Side-chain replacements in a nanobody against an HxlR family regulator

The starting design was a 112-residue nanobody (VHH), modelled against a DNA-binding HxlR family transcriptional regulator from Pseudomonadota. All structures and binding effects described here were computed, and none was measured.

Target: MPTNSHSVLHCQGEHDHAAQTSCSLGKVIDRLADKWAIMAIAQLSDGSLRFNELMRRLPGVSHRMLTLTVRALERDGIVLRTASHSGPAKVDYTLTELGISLLGPLGHLARWADARQDDIVAARASYDQAETARKETQARQHRL

Starting design: EVQLVESGGGLVQAGGSLRLSCVASGITLGNGLVAWYRQPPGNERDWVATINKRDILYADSVKGRFTVSRDNAKNTLYLQMNSLEPEDTATYYCWDYRNDIWGQGTLVTVSS

Numbering runs sequentially along each chain, with no antibody scheme. The binder's CDR2, from Asn52 to Asp55, hydrogen-bonded to a helix end and the following loop of the target, around Ser45 to Ser48. Nearby, CDR1 Leu33 rested on target Ser45, and CDR2 Leu57 on target Thr94 in a strand. Framework Trp47, CDR2 Thr50 and CDR3 lay along a helical face running from target Glu97 to Arg111.

Replacements always refer to the binder. Each mutant was made from, and compared with, the best design so far, called the parent.

Mutant 1. According to the structural model, Trp95→Gly decreased binding. This CDR3 tryptophan had lain against target Gly104, where the lack of a side chain lets a ring approach the helix closely. The mutant could not be placed reliably, and the parent was kept.

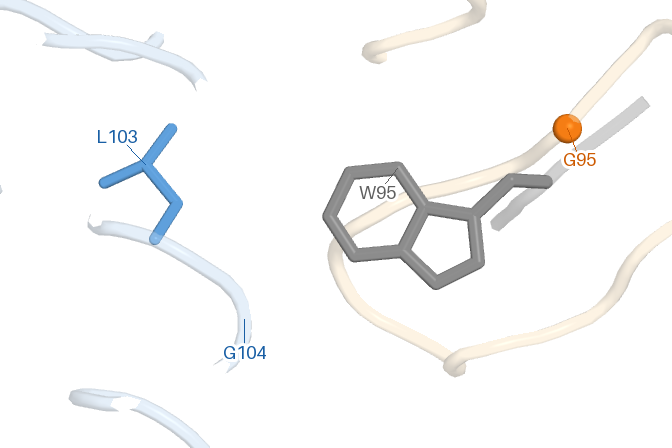
Trp95→Gly near target Leu103 and Gly104, with the old side chain gray, the new one orange and target residues blue. The close-ups each come from a single predicted structure, whose polar contacts are dashed; the discussion ignores those that don't recur across predictions.

Mutant 2. Thr50→Trp, Arg54→Asn and Tyr97→Gln — predicted call: far worse. Thr50 had touched target Ile100, Arg54 had hydrogen-bonded to the target backbone at Gln43 and from Asp46 to Ser48, and Tyr97 had covered target Leu103. No dependable binding mode emerged, and the three effects could not be separated.

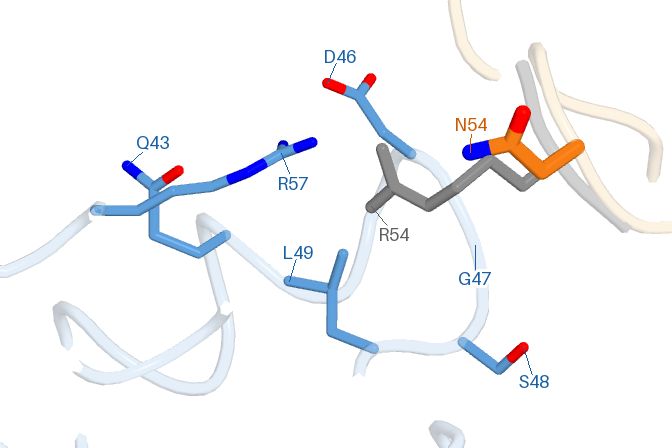
Arg54→Asn with target Gln43, Asp46 to Leu49, and Arg57.

Mutant 3. Under Ile56→Glu, Tyr97→Gln and Asn99→Gln, predicted binding was better. Gln97 stayed against target Leu103 and hydrogen-bonded to its backbone, replacing the bond from Tyr97's backbone to target Arg111. Gln99 just reached Arg111, while CDR2 position 56 had no persistent contact before or after. The new amide bond may have helped, though it was not isolated. This mutant became the parent.

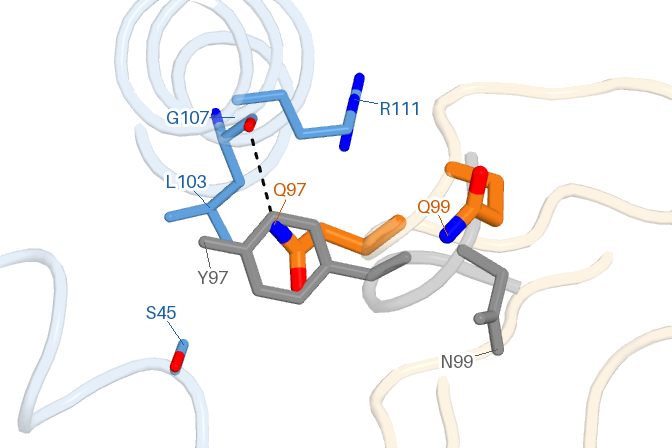
Tyr97→Gln and Asn99→Gln with target Ser45, Leu103, Gly107 and Arg111.

Mutant 4. The computed outcome of Leu57→Gly, Arg98→Gly and Gln99→Ser was a strongly destabilized complex, with no trustworthy placement. Leu57 had leaned on target Thr94, Arg98's backbone had bonded to target Arg111, and Gln99 had grazed that arginine. The glycines removed side chains and may also have loosened both loops.

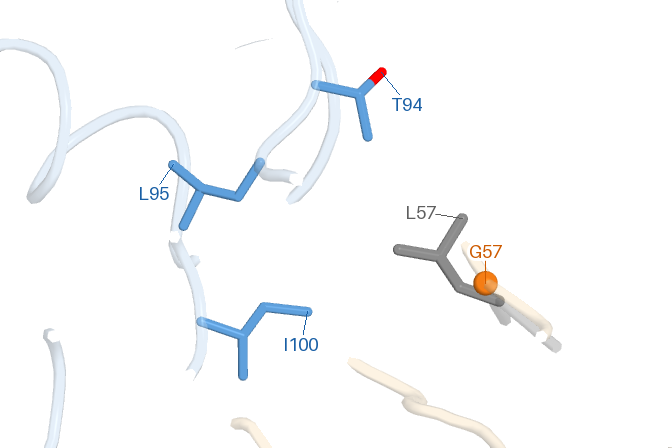
Leu57→Gly with target Thr94, Leu95 and Ile100.

Mutant 5. According to the model, Leu33→Pro, Asn52→Asp and Arg54→Tyr greatly decreased binding and left the orientation uncertain. Leu33 and Asn52 had both met target Ser45, the asparagine bonding to its backbone, and Arg54 had gripped the adjoining loop. Any of the three replacements could have disturbed this patch.

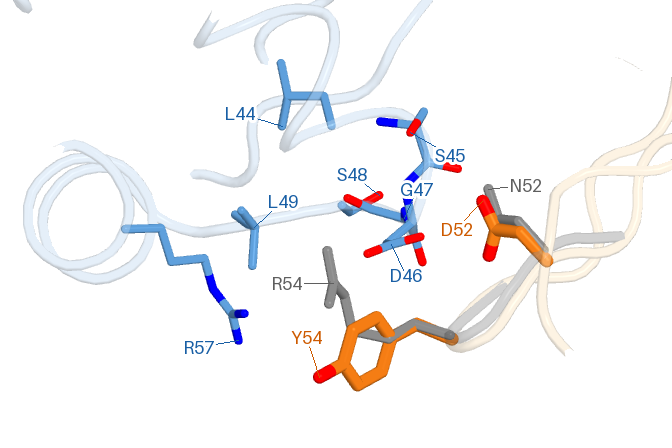
Arg54→Tyr and Asn52→Asp, laid onto the parent's pose, with target Leu44 to Leu49 and Arg57.

Mutant 6. Arg54→Phe, Asp55→Leu and Gln99→His — predicted call: far worse, with no settled pose. Arg54 and Asp55 had both hydrogen-bonded to target Ser48, whereas Gln99 had been marginal. Phenylalanine and leucine side chains cannot make such bonds, a plausible but unisolated cause.

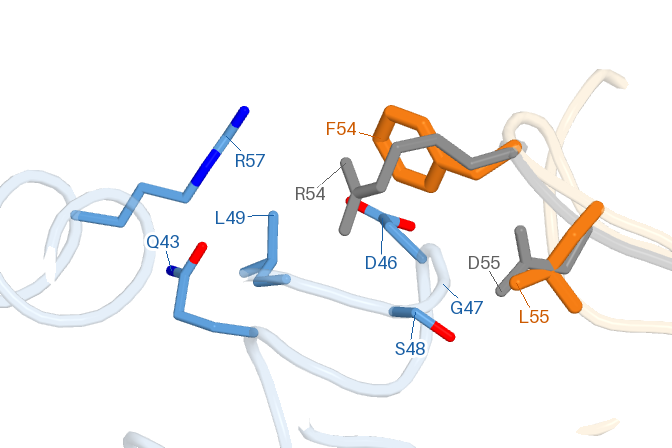
Arg54→Phe and Asp55→Leu, overlaid on the parent's pose, with target Gln43, Asp46 to Leu49, and Arg57.

Mutant 7. Under Arg54→Pro alone, predicted binding was far worse, and no reliable complex formed. Despite the like charge of nearby target Arg57, Arg54 had lain along target Asp46, Gly47 and Leu49, bonding through both side chain and backbone. Proline lacks that reach and has no backbone NH. Losing the long hydrogen-bond donor would also fit the asparagine, tyrosine and phenylalanine mutants.

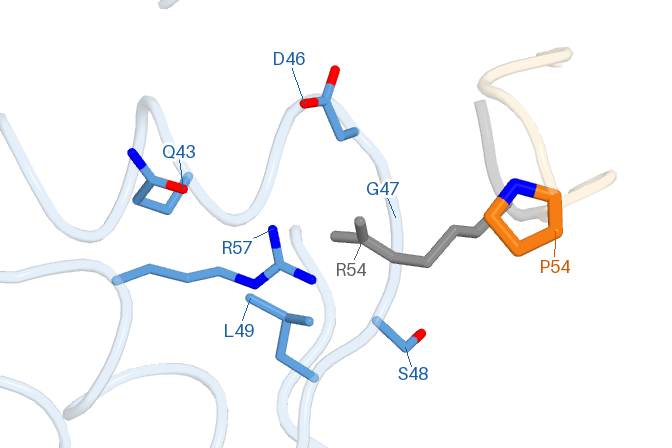
Arg54→Pro, laid onto the parent's pose, with target Gln43, Asp46 to Leu49, and Arg57.

Mutant 8. The computed outcome of Arg98→Lys was an essentially unchanged complex. In this parent, position 98 bonded to target Arg111 through its backbone, which lysine did equally. The parent was retained.

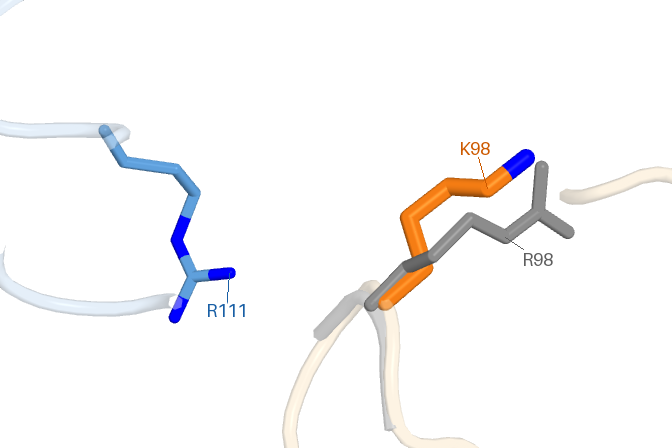
Arg98→Lys beside target Arg111.

Mutant 9. According to the model, Asn52→Asp sharply decreased binding, leaving no credible placement. Asn52 had bonded to the backbone of target Ser45 and sat against target Asp46. Aspartate has nearly the same shape, so the likely causes were the lost amide donor and a negative charge beside Asp46.

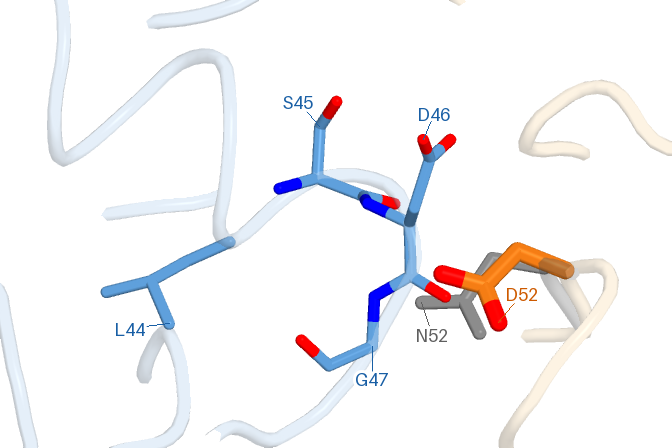
Asn52→Asp, overlaid on the parent's pose, with target Leu44 to Gly47.

Mutant 10. Asn52→Pro, Arg98→Lys and Asp100→Tyr — predicted call: far worse, with the binding mode unresolved. Lysine had been tolerated alone, which cast suspicion on the other two. Proline could not supply Asn52's bond to target Ser45, and tyrosine removed the carboxylate that had bonded to target His108.

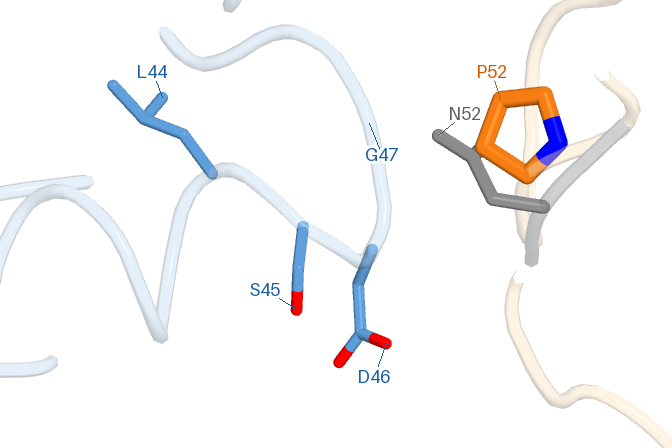
Asn52→Pro, laid onto the parent's pose, with target Leu44 to Gly47.

Mutant 11. Under Leu33→Val and Val34→Gln, predicted binding was about the same. Valine preserved the contact with target Ser45, and neighbouring CDR1 position 34 made no lasting contact in either form. Binder Trp47 gained a contact with target Ile100, to no evident benefit. The parent stayed.

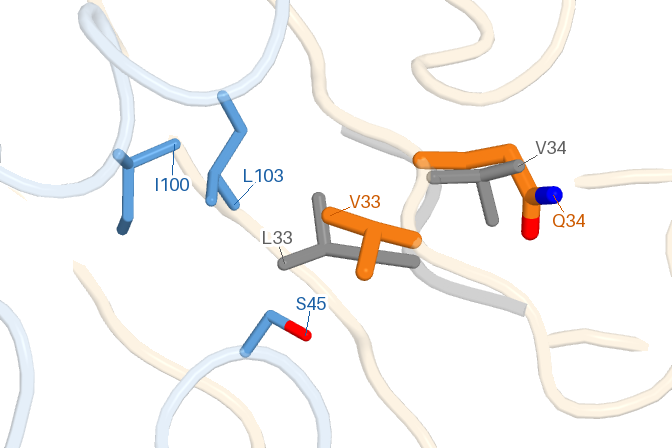
Leu33→Val and Val34→Gln with target Ser45, Ile100 and Leu103.

Mutant 12. The computed outcome of Val34→Gln and Trp95→Gly was a more stable complex. Trp95 had by now only brushed target Ile100, Leu103 and Gly104, and neither new residue held a contact. However, binder Gln97 shifted from target Leu103 to Ile100 and made a backbone-to-backbone bond with Gly104, while binder Arg98 bonded to the backbone of target Ser45.

Removing the ring may have let CDR3 settle. Since Trp95→Gly alone had lowered predicted binding in the starting design, its effect apparently depended on Gln34 or the replacements from mutant 3. This mutant became the parent.

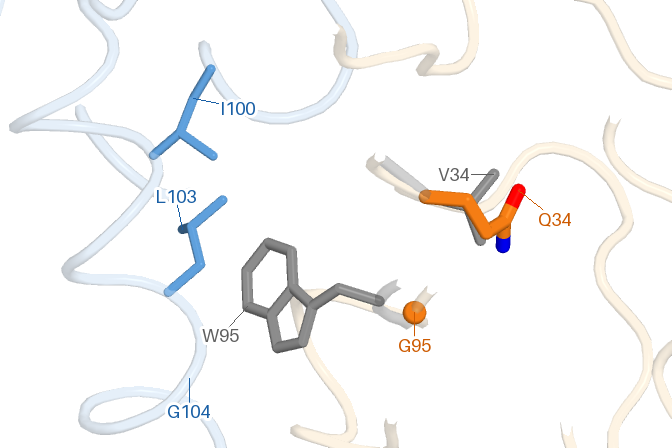
Trp95→Gly and Val34→Gln with target Ile100, Leu103 and Gly104.

Mutant 13. According to the model, Lys53→Arg, Gln97→Tyr and Gln99→Asn greatly decreased binding, and no firm pose was found. Lys53 had paired backbones with target Asp46, Gln97 had met target Ile100 and Gly104, and Gln99 had skimmed target His108 and Arg111. The original tyrosine may not have fitted the resettled CDR3, but it was not tested alone.

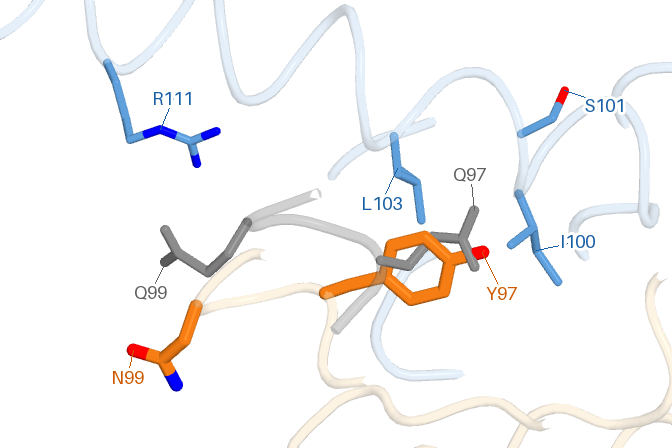
Gln97→Tyr and Gln99→Asn with target Ile100, Ser101, Leu103 and Arg111.

Mutant 14. Asn52→Lys, Arg54→Asn and Gln99→Asn — predicted call: far worse, without a dependable placement. Lysine might have complemented target Asp46, yet it replaced the compact amide bonded to target Ser45. Asn54 probably lacked arginine's reach along the target loop. Individual contributions remained unknown.

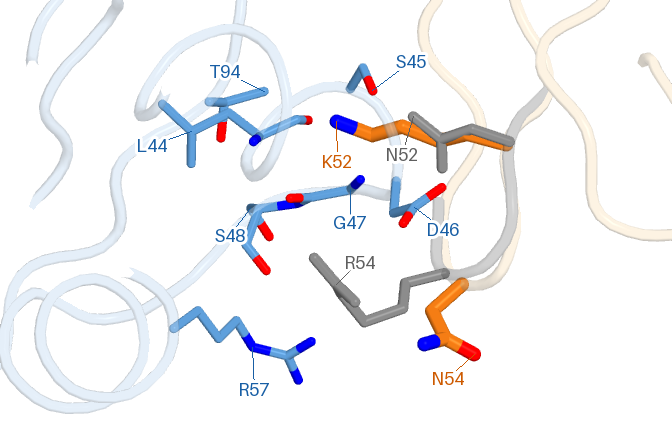
Arg54→Asn and Asn52→Lys, overlaid on the parent's pose, with target Leu44 to Ser48, Arg57 and Thr94.

Mutant 15. Under Leu33→Phe and Asp100→Glu, predicted binding was far worse and the orientation doubtful. Both side chains grew. The ring may have crowded target Ser45, where leucine had rested, or the longer acid may have missed aspartate's bond to target His108.

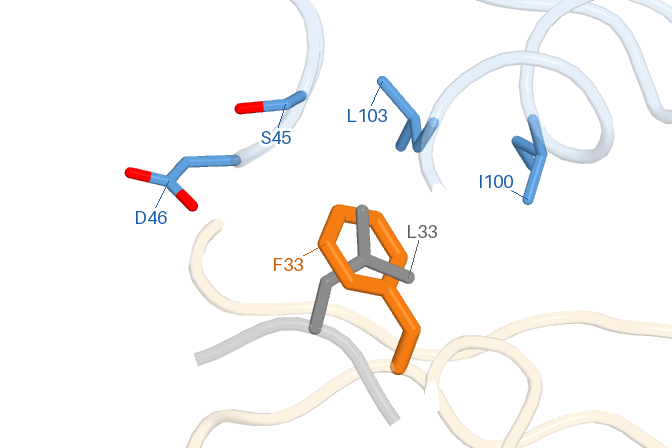
Leu33→Phe with target Ser45, Asp46, Ile100 and Leu103.

Mutant 16. The computed outcome of Arg98→Gly was a severely destabilized complex that could not be placed with confidence. Besides its backbone bond to target Arg111, Arg98 now hydrogen-bonded to target Ser45 and formed a salt bridge with target Asp46. Glycine presumably cut this link between the two parts of the site.

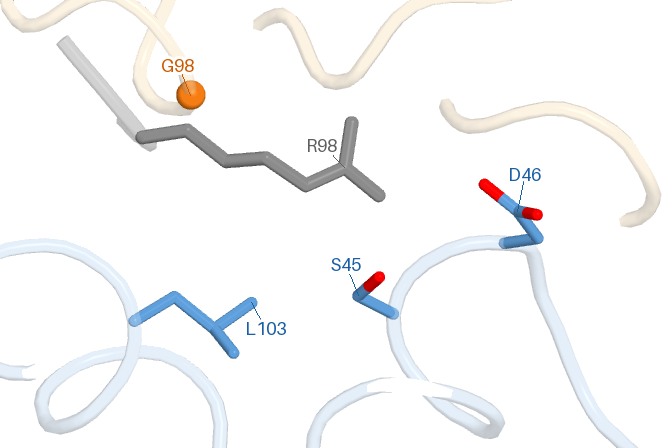
Arg98→Gly with target Ser45, Asp46 and Leu103.

Mutant 17. According to the model, Leu33→Val increased binding. Valine kept the contact with target Ser45 and added target Leu103, which binder Gln97 also regained. Binder Asp55 left target Gly47, and binder Arg98 lost its bond to the Ser45 backbone while keeping the one to the hydroxyl. The smaller side chain perhaps fitted better beside the rearranged CDR3, since mutant 11, which still carried Trp95, had shown no gain. This mutant became the parent.

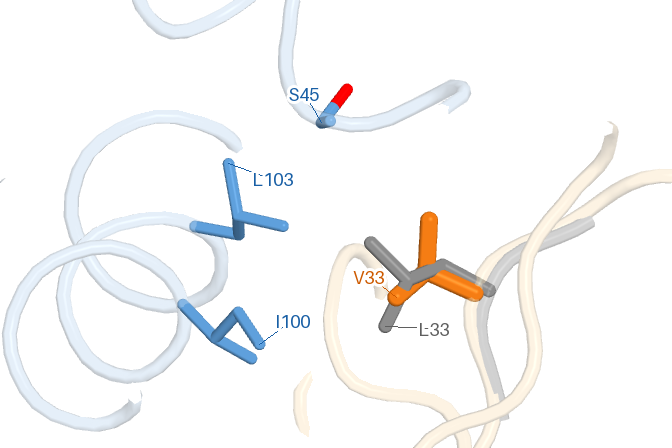
Leu33→Val with target Ser45, Ile100 and Leu103.

Mutant 18. Thr50→Val, Arg98→Lys and Asp100→Tyr — predicted call: far worse, although many contacts survived. Val50 still touched target Ile100, which binder Val33 now reached too. Lys98 retained target Ser45, Asp46 and Leu103 but lost the backbone bond to Arg111. Tyr100 spread onto target Pro105 but gave up the bond to His108. Binder Leu57 left target Thr94, and binder Gln97 left Leu103. These losses may have outweighed the added nonpolar contact, though no single replacement could be blamed.

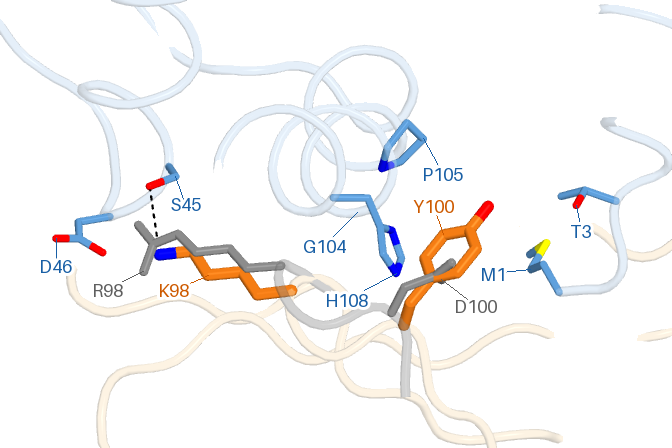
Arg98→Lys and Asp100→Tyr with target Ser45, Asp46, Gly104, Pro105 and His108.

The best design overall was mutant 17, carrying Leu33→Val, Val34→Gln, Ile56→Glu, Trp95→Gly, Tyr97→Gln and Asn99→Gln. Its predicted binding was far better than that of the starting design, and its modelled interface was moderately confident.

Final design: EVQLVESGGGLVQAGGSLRLSCVASGITLGNGVQAWYRQPPGNERDWVATINKRDELYADSVKGRFTVSRDNAKNTLYLQMNSLEPEDTATYYCGDQRQDIWGQGTLVTVSS

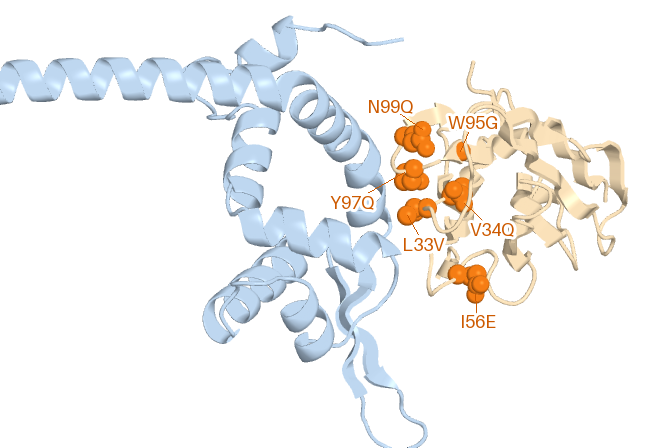
The final complex, with the target pale blue, the binder pale orange and side chains differing from the start as orange spheres.

At target Ser45 to Leu49, the predictions favored a binder that supplied hydrogen bonds: a neutral amide at Asn52, the backbone of Lys53, a long donor at Arg54 and, on less direct evidence, a small polar acceptor at Asp55. Once CDR3 had settled, they also favored Arg98, whose positive charge reached target Asp46.

Along the target helix from Ile100 to His108, they favored modest side chains: Val33 and Gln97 against Leu103, Thr50 against Ile100, and Asp100 bonded to His108. Only Val33 among these was supported by a single replacement, and Gly95 suited the binder only alongside other changes.

The clearest things to avoid in these predictions were an acid at binder position 52, proline at 54 and glycine at 98. Larger side chains at binder positions 33, 50 and 100 also accompanied large predicted losses, though always in combination with other replacements.